Mutating a nanobody against a Rhizobium response regulator

The target is a response regulator from an unclassified Rhizobium.

Target sequence: MKLRVLIADESEAVRKIAADILGQMGYDCGQCATTLEALARSDAQMPDALIVDSAMTGALDLIRAVRSMRDGRRPLILYSLVKADLRCLMAGKTAGASDFLLKPFDRKVLAAAFSAIPSMEAVA

Starting nanobody, numbered sequentially along its chain: EVQLQASGGGLVQPGGSLRLSCAASGISLSSALTSWYRQAPGKQREVVATILRSGNTIYQDSVEGRFTISRDMAKNTVYLQMNSLKPEDTAVYFCNAFVYRGTLLEYWGQGTQVTVSS

Folding the sequences together gives this model.
């Protein structure tokens, strides 16, 4: 069973690039253009990982809400930042983010971030 | 058992330098987001520098250009090089490791005192 990833970012280009890279790594990716969509999909079926763009309206509220759900401590939540801003980083950490991505990200950056998730096929 | 051992504090004059060290056991720092925090008397603990798992570094505005966070993977140790020290840098400094292992885990080192005084 493939691990599920939700990608929440307003940029269609960013979502497609991330989904293509993660798909090649074996993940099942869903794309969300809004935090409301990401919240609804997480409530319906908790993902194994969630990428949240920090520039989205309600980005921190999304992270807090997911962490408050049943099984909400389980996902790897990555908070993606355009600028290296310690206040923004700490806000994400306080809201419950697991780790951080600095944009622009590519295959190398995503592979490093997702190395924290154990392979489901290796464990099954 | 995870342990973070912070050291290197002391008394220095304004304009001086110190290097803090935080040796980790029980976890690999390559798996962690590692930060230095400080707490001055009567104030809340605040983050001053963070090094991401990627190696990217991020600093509080008041220390950028003066402080450098780095790590040595072979020694499993994170450092804070503090240059051009000012009296307002006086505080107890703590290292912190923040790790995802199917859930969020956070570890604190003991504090090391830094005093900047004439």
């Amino acid at each position: 069973m493939k691990l599920r990833v939700l990608i929440a970012d307003e940029s269609e280009a960013v979502r497609k690039i991330a989904a293509d890279i993660l798909g090649q790594m074996g993940y099942d990716c869903g794309q969300c253009a809004t935090t409301l969509e990401a919240l609804a999909r997480s409530d319906a079926q908790m993902p194994d990982a969630l990428i949240v763009d920090s520039a989205m309206t309600g980005a921190l509220d999304l992270i807090r809400a997911v962490r408050s759900m049943r099984d909400g401590r389980r996902p790897l939540i990555l908070y993606s930042l355009v600028k290296a801003d310690l206040r923004c980083l700490m806000a994400g950490k306080t809201a419950g983010a697991s780790d951080f991505l600095l944009k622009p990200f590519d295959r190398k950056v995503l592979a490093a971030a997702f190395s924290a998730i154990p392979s489901m096929e290796a464990v099954a | 058992e995870v342990q973070l051992q912070a050291s290197g504090g002391g008394l220095v004059q304004p304009g001086g330098s110190l290097r803090l060290s935080c040796a980790a056991s029980g976890i690999s720092l390559s798996s962690a987001l590692t930060s230095w925090y400080r707490q001055a008397p009567g104030k809340q603990r605040e983050v001053v520098a963070t090094i991401l798992r990627s190696g990217n570094t991020i600093y509080q505005d008041s220390v950028e250009g003066r402080f450098t966070i780095s790590r040595d993977m072979a020694k499993n140790t994170v450092y804070l090089q503090m240059n051009s020290l000012k009296p307002e840098d006086t505080a107890v400094y703590f290292c912190n490791a923040f790790v995802y292992r199917g859930t969020l885990l956070e570890y604190w080192g003991q504090g090391t005192q830094v005093t900047v005084s004439s």

All structures and binding effects described here are inferred by computation rather than measured.

The first variant makes N56L+N96W in the starting nanobody, our initial template. Binder N56, in CDR2, rests against target L102, and binder N96, in CDR3, hydrogen bonds to target K93. The variant's predicted binding falls far short of the template's. It cannot be placed reliably on the target, so there are no new contacts to read. Tryptophan may crowd the lysine and remove its polar partner, but the effects of the two mutations cannot be separated.

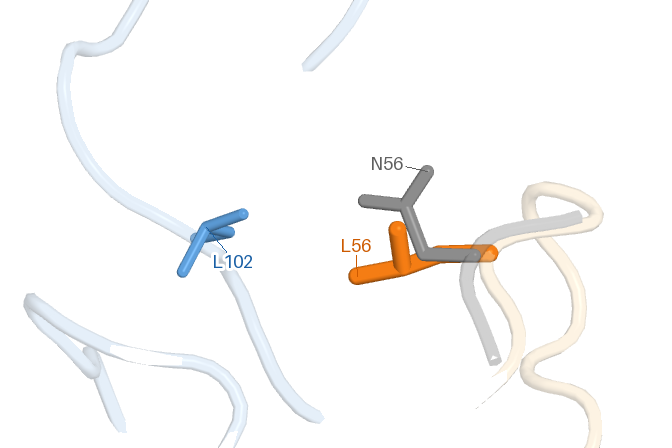
N56L beside target L102, with the old side chain in gray, the new one in orange and the target in blue. Dashes in these pictures mark polar contacts in a single prediction; the text counts only contacts that most of the models share.

L52F changes a CDR2 leucine that lies against target F100 and L102. Carrying it, the nanobody is predicted to be a much weaker binder than the template. No dependable model of the complex emerges. Phenylalanine is also hydrophobic, so the likelier difficulty is fitting a larger, rigid ring into this space.

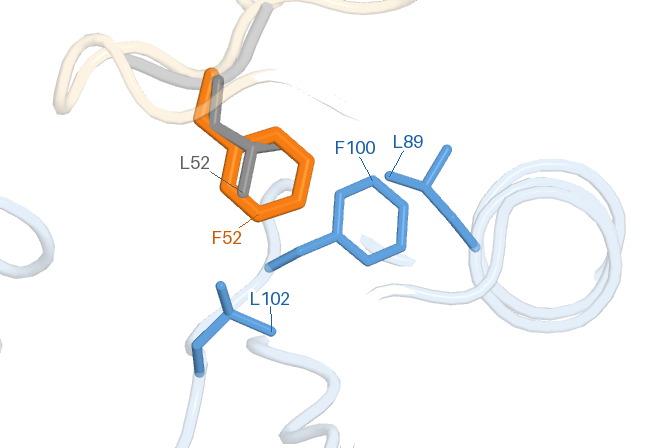
L52F with target L89, F100 and L102.

Next is Y59D+F98S. Binder Y59, in CDR2, only grazes target L86, while binder F98, in CDR3, leans on target K93 and S98. The result is computed to be probably a looser binder than the template. Its position on the target is uncertain. Losing the ring's packing at 98 is a plausible cost, though the new charge at 59 could also matter.

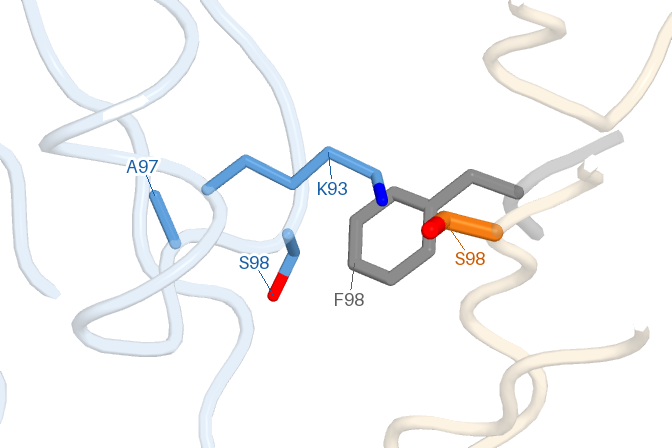
Binder mutation F98S with target K93, A97 and S98.

N56S shortens the asparagine that touches target L102. This variant's predicted binding roughly parallels that of the template, which stays unchanged. The serine scarcely reaches L102, suggesting that the asparagine's contact contributes little.

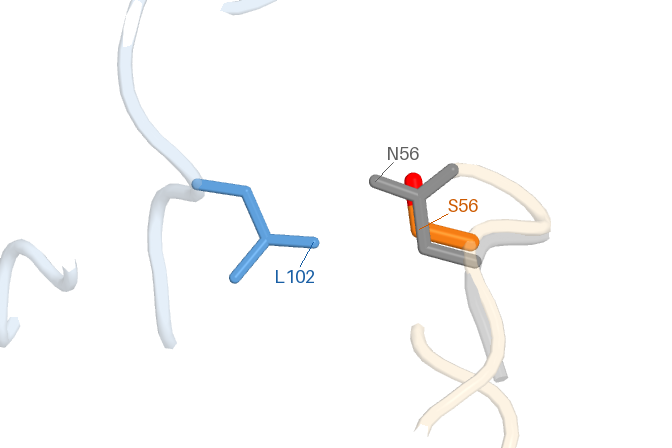
N56S beside target L102.

L33M alters a CDR1 leucine that sits against target F100. With methionine here, the nanobody is expected to bind more strongly, and it becomes the template. M33 keeps the F100 contact and adds target L89 and K93, while binder Y100 gains target A116. The longer, flexible side chain probably reaches nonpolar surface that branched leucine misses, including the hydrocarbon stem of the lysine.

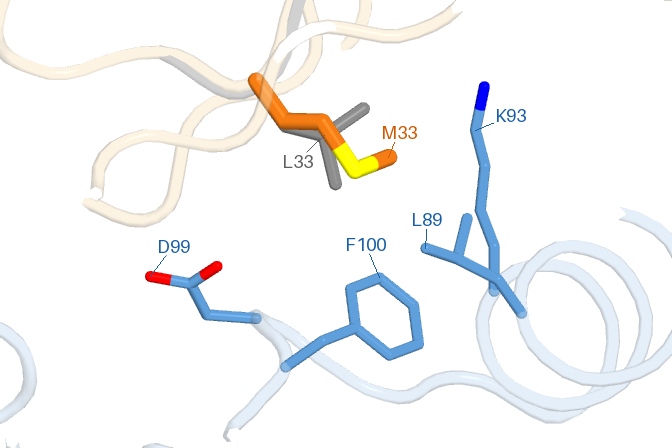
L33M among target L89, K93, D99 and F100.

S54A removes the hydroxyl from a CDR2 serine that has no consistent contact with the target. The resulting binder is modelled as tighter, so S54A joins L33M in the template. The alanine makes no lasting contact either, and the contacts therefore do not explain the gain.

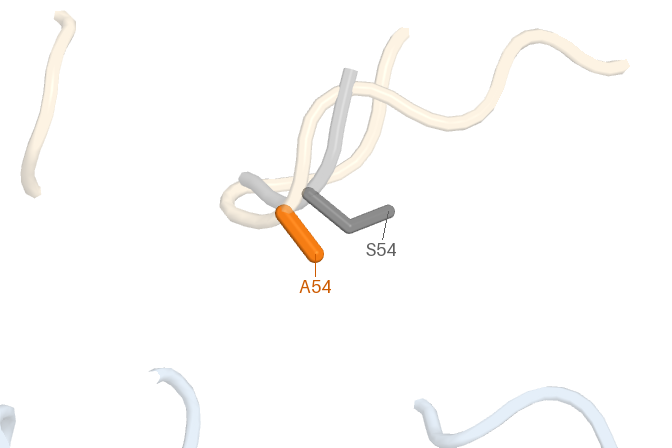
S54A, with no target residue near enough to draw.

F98D puts a carboxylate in place of the ring lying on target K93 and S98. In predicted binding, this variant underperforms the template. D98 still touches K93 and forms a salt bridge with it, but no longer packs against target S98. Binder M33 also loses target L89, and binder L52 loses target L102. Since K93 already pairs with binder E106, another acid may add too little to repay the lost packing.

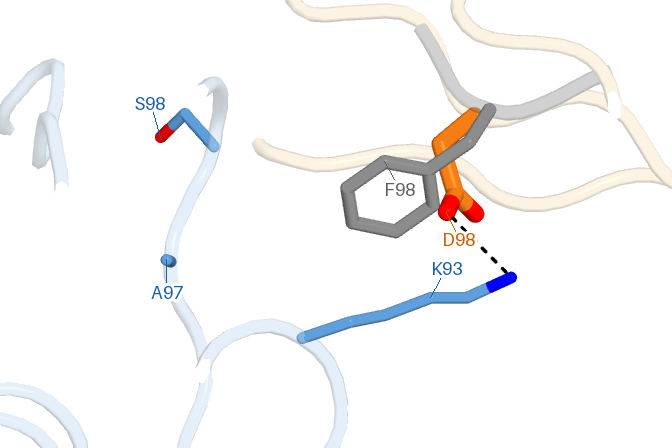
F98D with target K93, A97 and S98.

F98P+Y100T changes the same phenylalanine and a nearby CDR3 tyrosine. Binder Y100 hydrogen bonds to the backbone of target R74 and L76 and nestles against them and target P75, S98 and A116. Carrying both mutations, the nanobody is predicted to bind far more weakly than the template. No reliable bound arrangement is found. Threonine is probably too short to do the tyrosine's work, and proline may distort the loop, but either could be responsible.

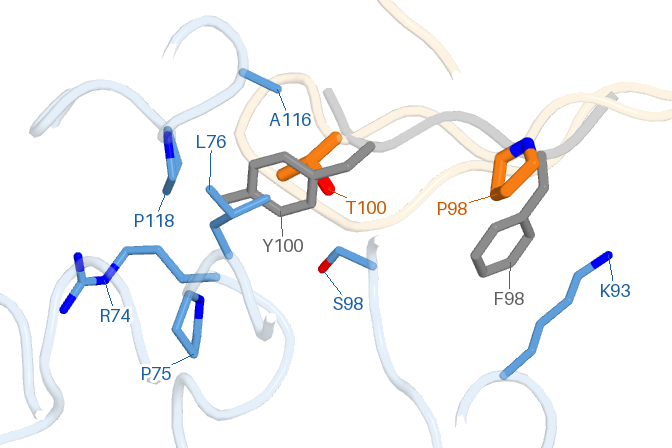
F98P+Y100T with target R74, P75, L76, K93, S98, A116 and P118.

L104Y replaces a CDR3 leucine in contact with target R67, G96 and S98. The computed result is a much looser binder than the template, with no trustworthy placement on the target. Packing against a glycine means lying close to the backbone, which may leave too little room for a tyrosine ring.

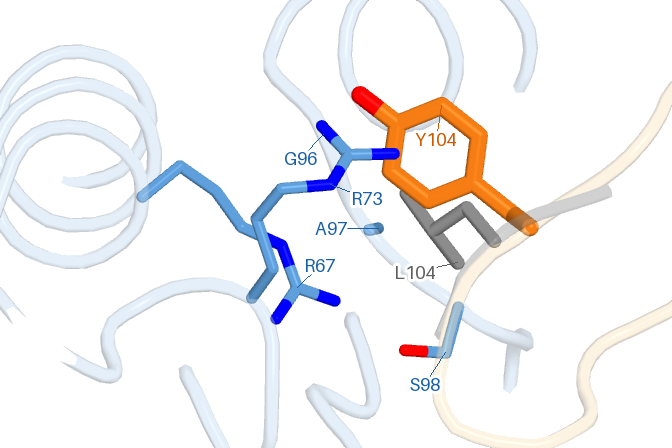
L104Y with target R67, R73, G96, A97 and S98.

L52A trims the leucine that, in the current template, touches target L89, F100 and L102. The variant's predicted binding falls below the template's. Alanine retains only F100, and its neighbours rearrange. Binder M33 trades target L89 for D99, and binder T50 meets target F100. Binder R53 gains a backbone hydrogen bond to target D99 but loses its bonds to the backbone of target A112 and A113. These adjustments apparently fail to replace the leucine's hydrophobic packing.

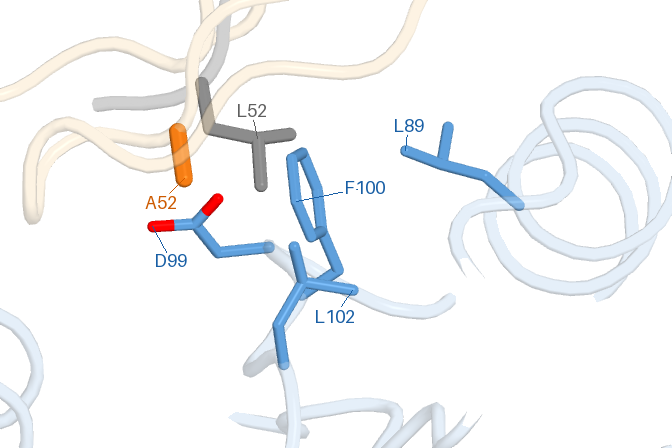
L52A with target L89, D99, F100 and L102.

M33Q+R53V changes the methionine lying across target L89, K93 and F100, together with a CDR2 arginine. R53 forms a salt bridge with target D99 and hydrogen bonds to target S115 and the backbone of A112 and A113. With this pair, the nanobody is expected to be a weaker binder than the template. Q33 hydrogen bonds to target K93 and keeps F100, while V53 touches target D99 and makes a backbone hydrogen bond to it. Binder Y37, T50 and A54 pick up target M90, L89 and V109 respectively, but binder L52 loses target L102, and binder F98 and Y100 lose target S98. The cost may lie in the arginine's polar network, the methionine's nonpolar reach, or both.

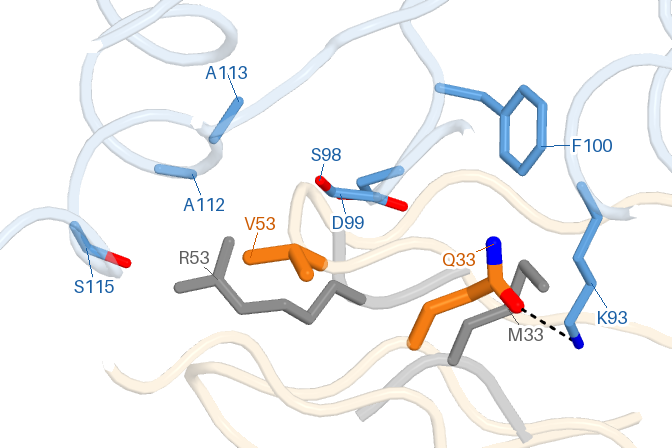
M33Q+R53V with target K93, S98, D99, F100, A112, A113 and S115.

Y59T+F98L returns to the tyrosine that brushes target L86 and the phenylalanine on target K93 and S98. The resulting binder is modelled as looser than the template. T59 remains marginal, and L98 holds only K93. Binder M33 loses target K93, and binder R53 loses its bond to the backbone of target A113. If position 98 is the cause, hydrophobic character alone does not substitute for the ring.

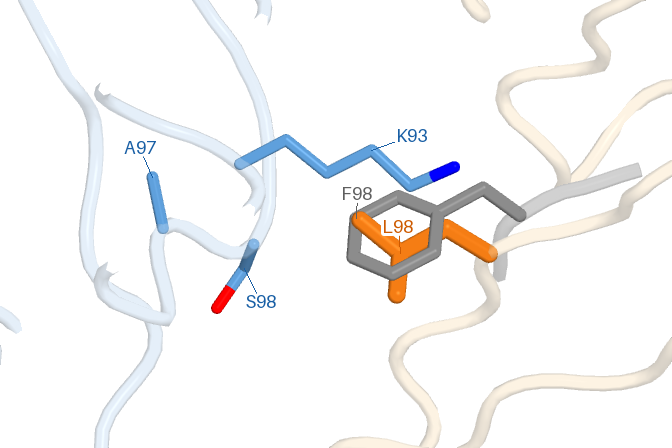
F98L with target K93, A97 and S98.

L52G+F98N removes the side chain touching target L89, F100 and L102 and swaps the ring on target K93 and S98 for an amide. Predicted binding is about level with the template's, and neither mutation is carried forward from this variant. N98 lies against target K93 and hydrogen bonds to the backbone of target A97, while G52 only skims target D99 and F100. Binder M33 gains target D99, and binder T50 gains target L89. Binder R53 exchanges its salt bridge to D99 for a backbone hydrogen bond and loses its bond to target A113. Glycine may let the loop settle in a way alanine cannot, and the asparagine's bond may offset the missing ring, though neither mutation is tested alone.

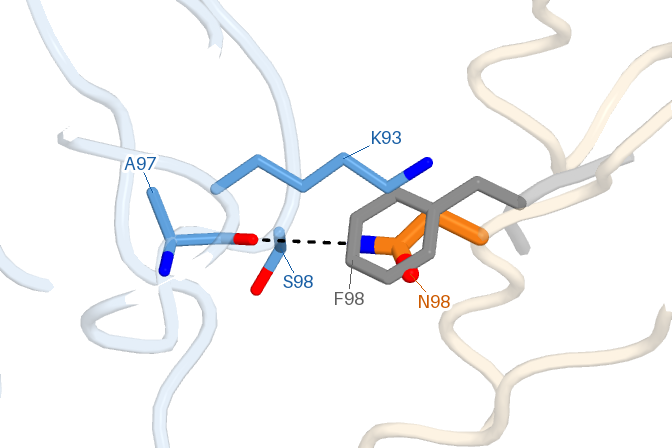
F98N with target K93, A97 and S98.

M33A cuts back the side chain that spans target L89, K93 and F100. Carrying it, the nanobody is predicted to be a far weaker binder than the template, and its binding mode is unresolved. A methyl group presumably cannot fill this space, in keeping with the earlier gain from methionine's reach.

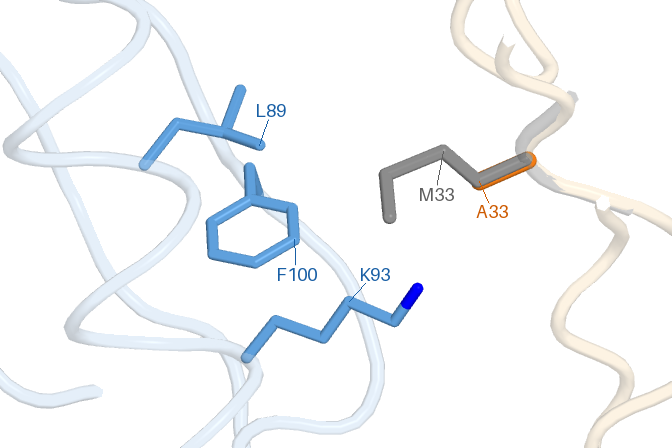
M33A, laid onto the template's pose, with target L89, K93 and F100.

L52G+N56E again removes the leucine on target L89, F100 and L102, and also changes the asparagine on L102. The computed result is a tighter binder, which becomes the template. E56 stretches along target F100, L102 and V109 and hydrogen bonds to the L102 backbone, while G52 hardly meets target D99 and F100. Once more, binder M33 gains target D99, binder T50 gains target L89, and binder R53 swaps its D99 salt bridge for a backbone hydrogen bond. Glycine plausibly makes room for the longer glutamate to cover surface the leucine vacates, but the credit belongs to the pair.

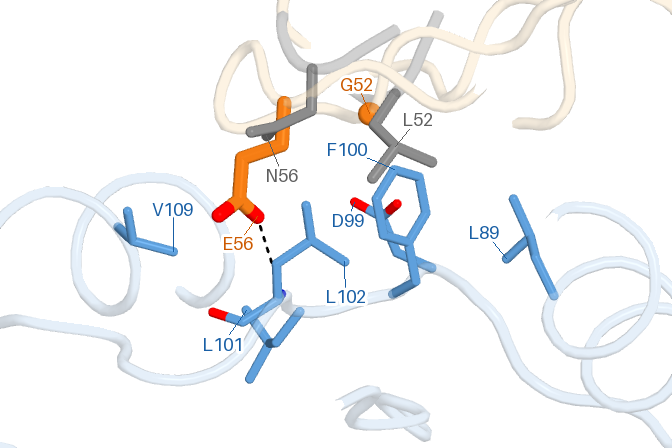
L52G+N56E with target L89, D99, F100, L101, L102 and V109.

G52E adds an acidic side chain where glycine lightly contacts target D99 and F100. The variant's predicted binding is far below the template's, and no convincing complex is obtained. Glutamate here may crowd the interface and bring negative charge too near target D99 and binder E56.

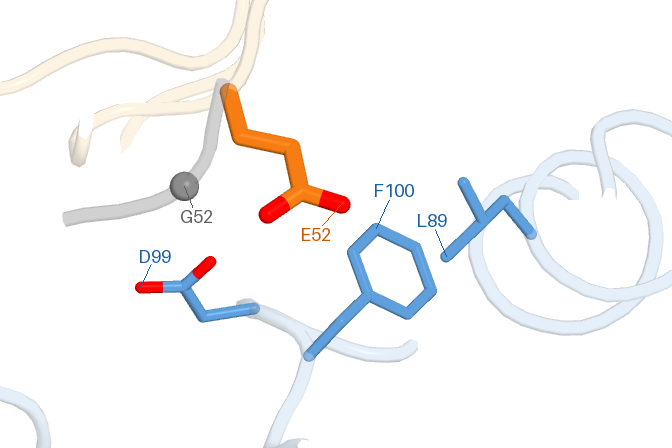
G52E with target L89, D99 and F100.

The best design overall carries L33M+L52G+S54A+N56E. It is predicted to bind far better than the starting nanobody, and its interface is modelled with confidence.

Final sequence: EVQLQASGGGLVQPGGSLRLSCAASGISLSSAMTSWYRQAPGKQREVVATIGRAGETIYQDSVEGRFTISRDMAKNTVYLQMNSLKPEDTAVYFCNAFVYRGTLLEYWGQGTQVTVSS

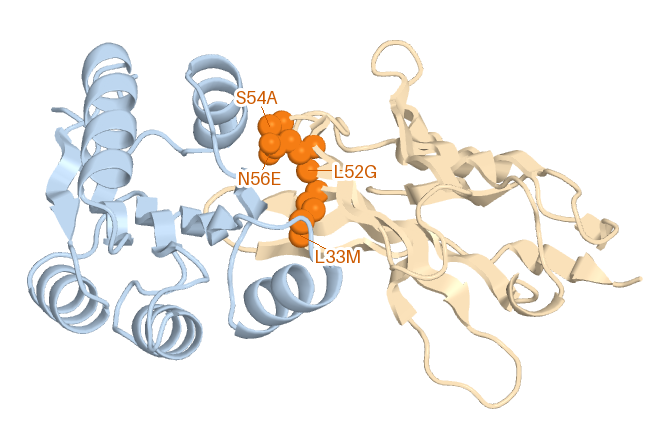
The whole final complex, with the target in pale blue, the binder in pale orange and the side chains that differ from the start as orange spheres.

The predictions favor a binder that covers the target's nonpolar surface around L89, F100 and L102 without crowding it. At binder position 33, long, flexible methionine does better than leucine and far better than alanine. In CDR2 they favor glycine at 52 together with glutamate at 56, which combines packing with a bond to the target backbone. Alanine is preferred to serine at 54 and touches target V109 in the final model, although its benefit appears before that contact does. Arginine at 53, reaching target D99, S115 and A116, seems worth keeping, though it is only ever replaced as part of a pair.

The favored design also surrounds target K93 with hydrogen bonds from binder Y37 and N96, a salt bridge from E106, and packing from M33 and F98. Asparagine is the only replacement at 98 that holds level, and it does so alongside L52G. Binder Y100 supplies a ring and hydrogen bonds at target R74 to L76, and leucine suits binder position 104, against target G96. Binder V47 and I58 add hydrophobic contact around target L86, but like Y37 and E106 they are untested by mutation.

The predictions argue against phenylalanine or glutamate at binder position 52, alanine alone at 52 or 33, tyrosine at 104 and aspartate at 98. Tryptophan at 96, threonine at 100, and proline, leucine or serine at 98 are suspect, with the caveat that each comes with another mutation. A new salt bridge or hydrogen bond does not guarantee better predicted binding here, so weigh it against the packing it displaces.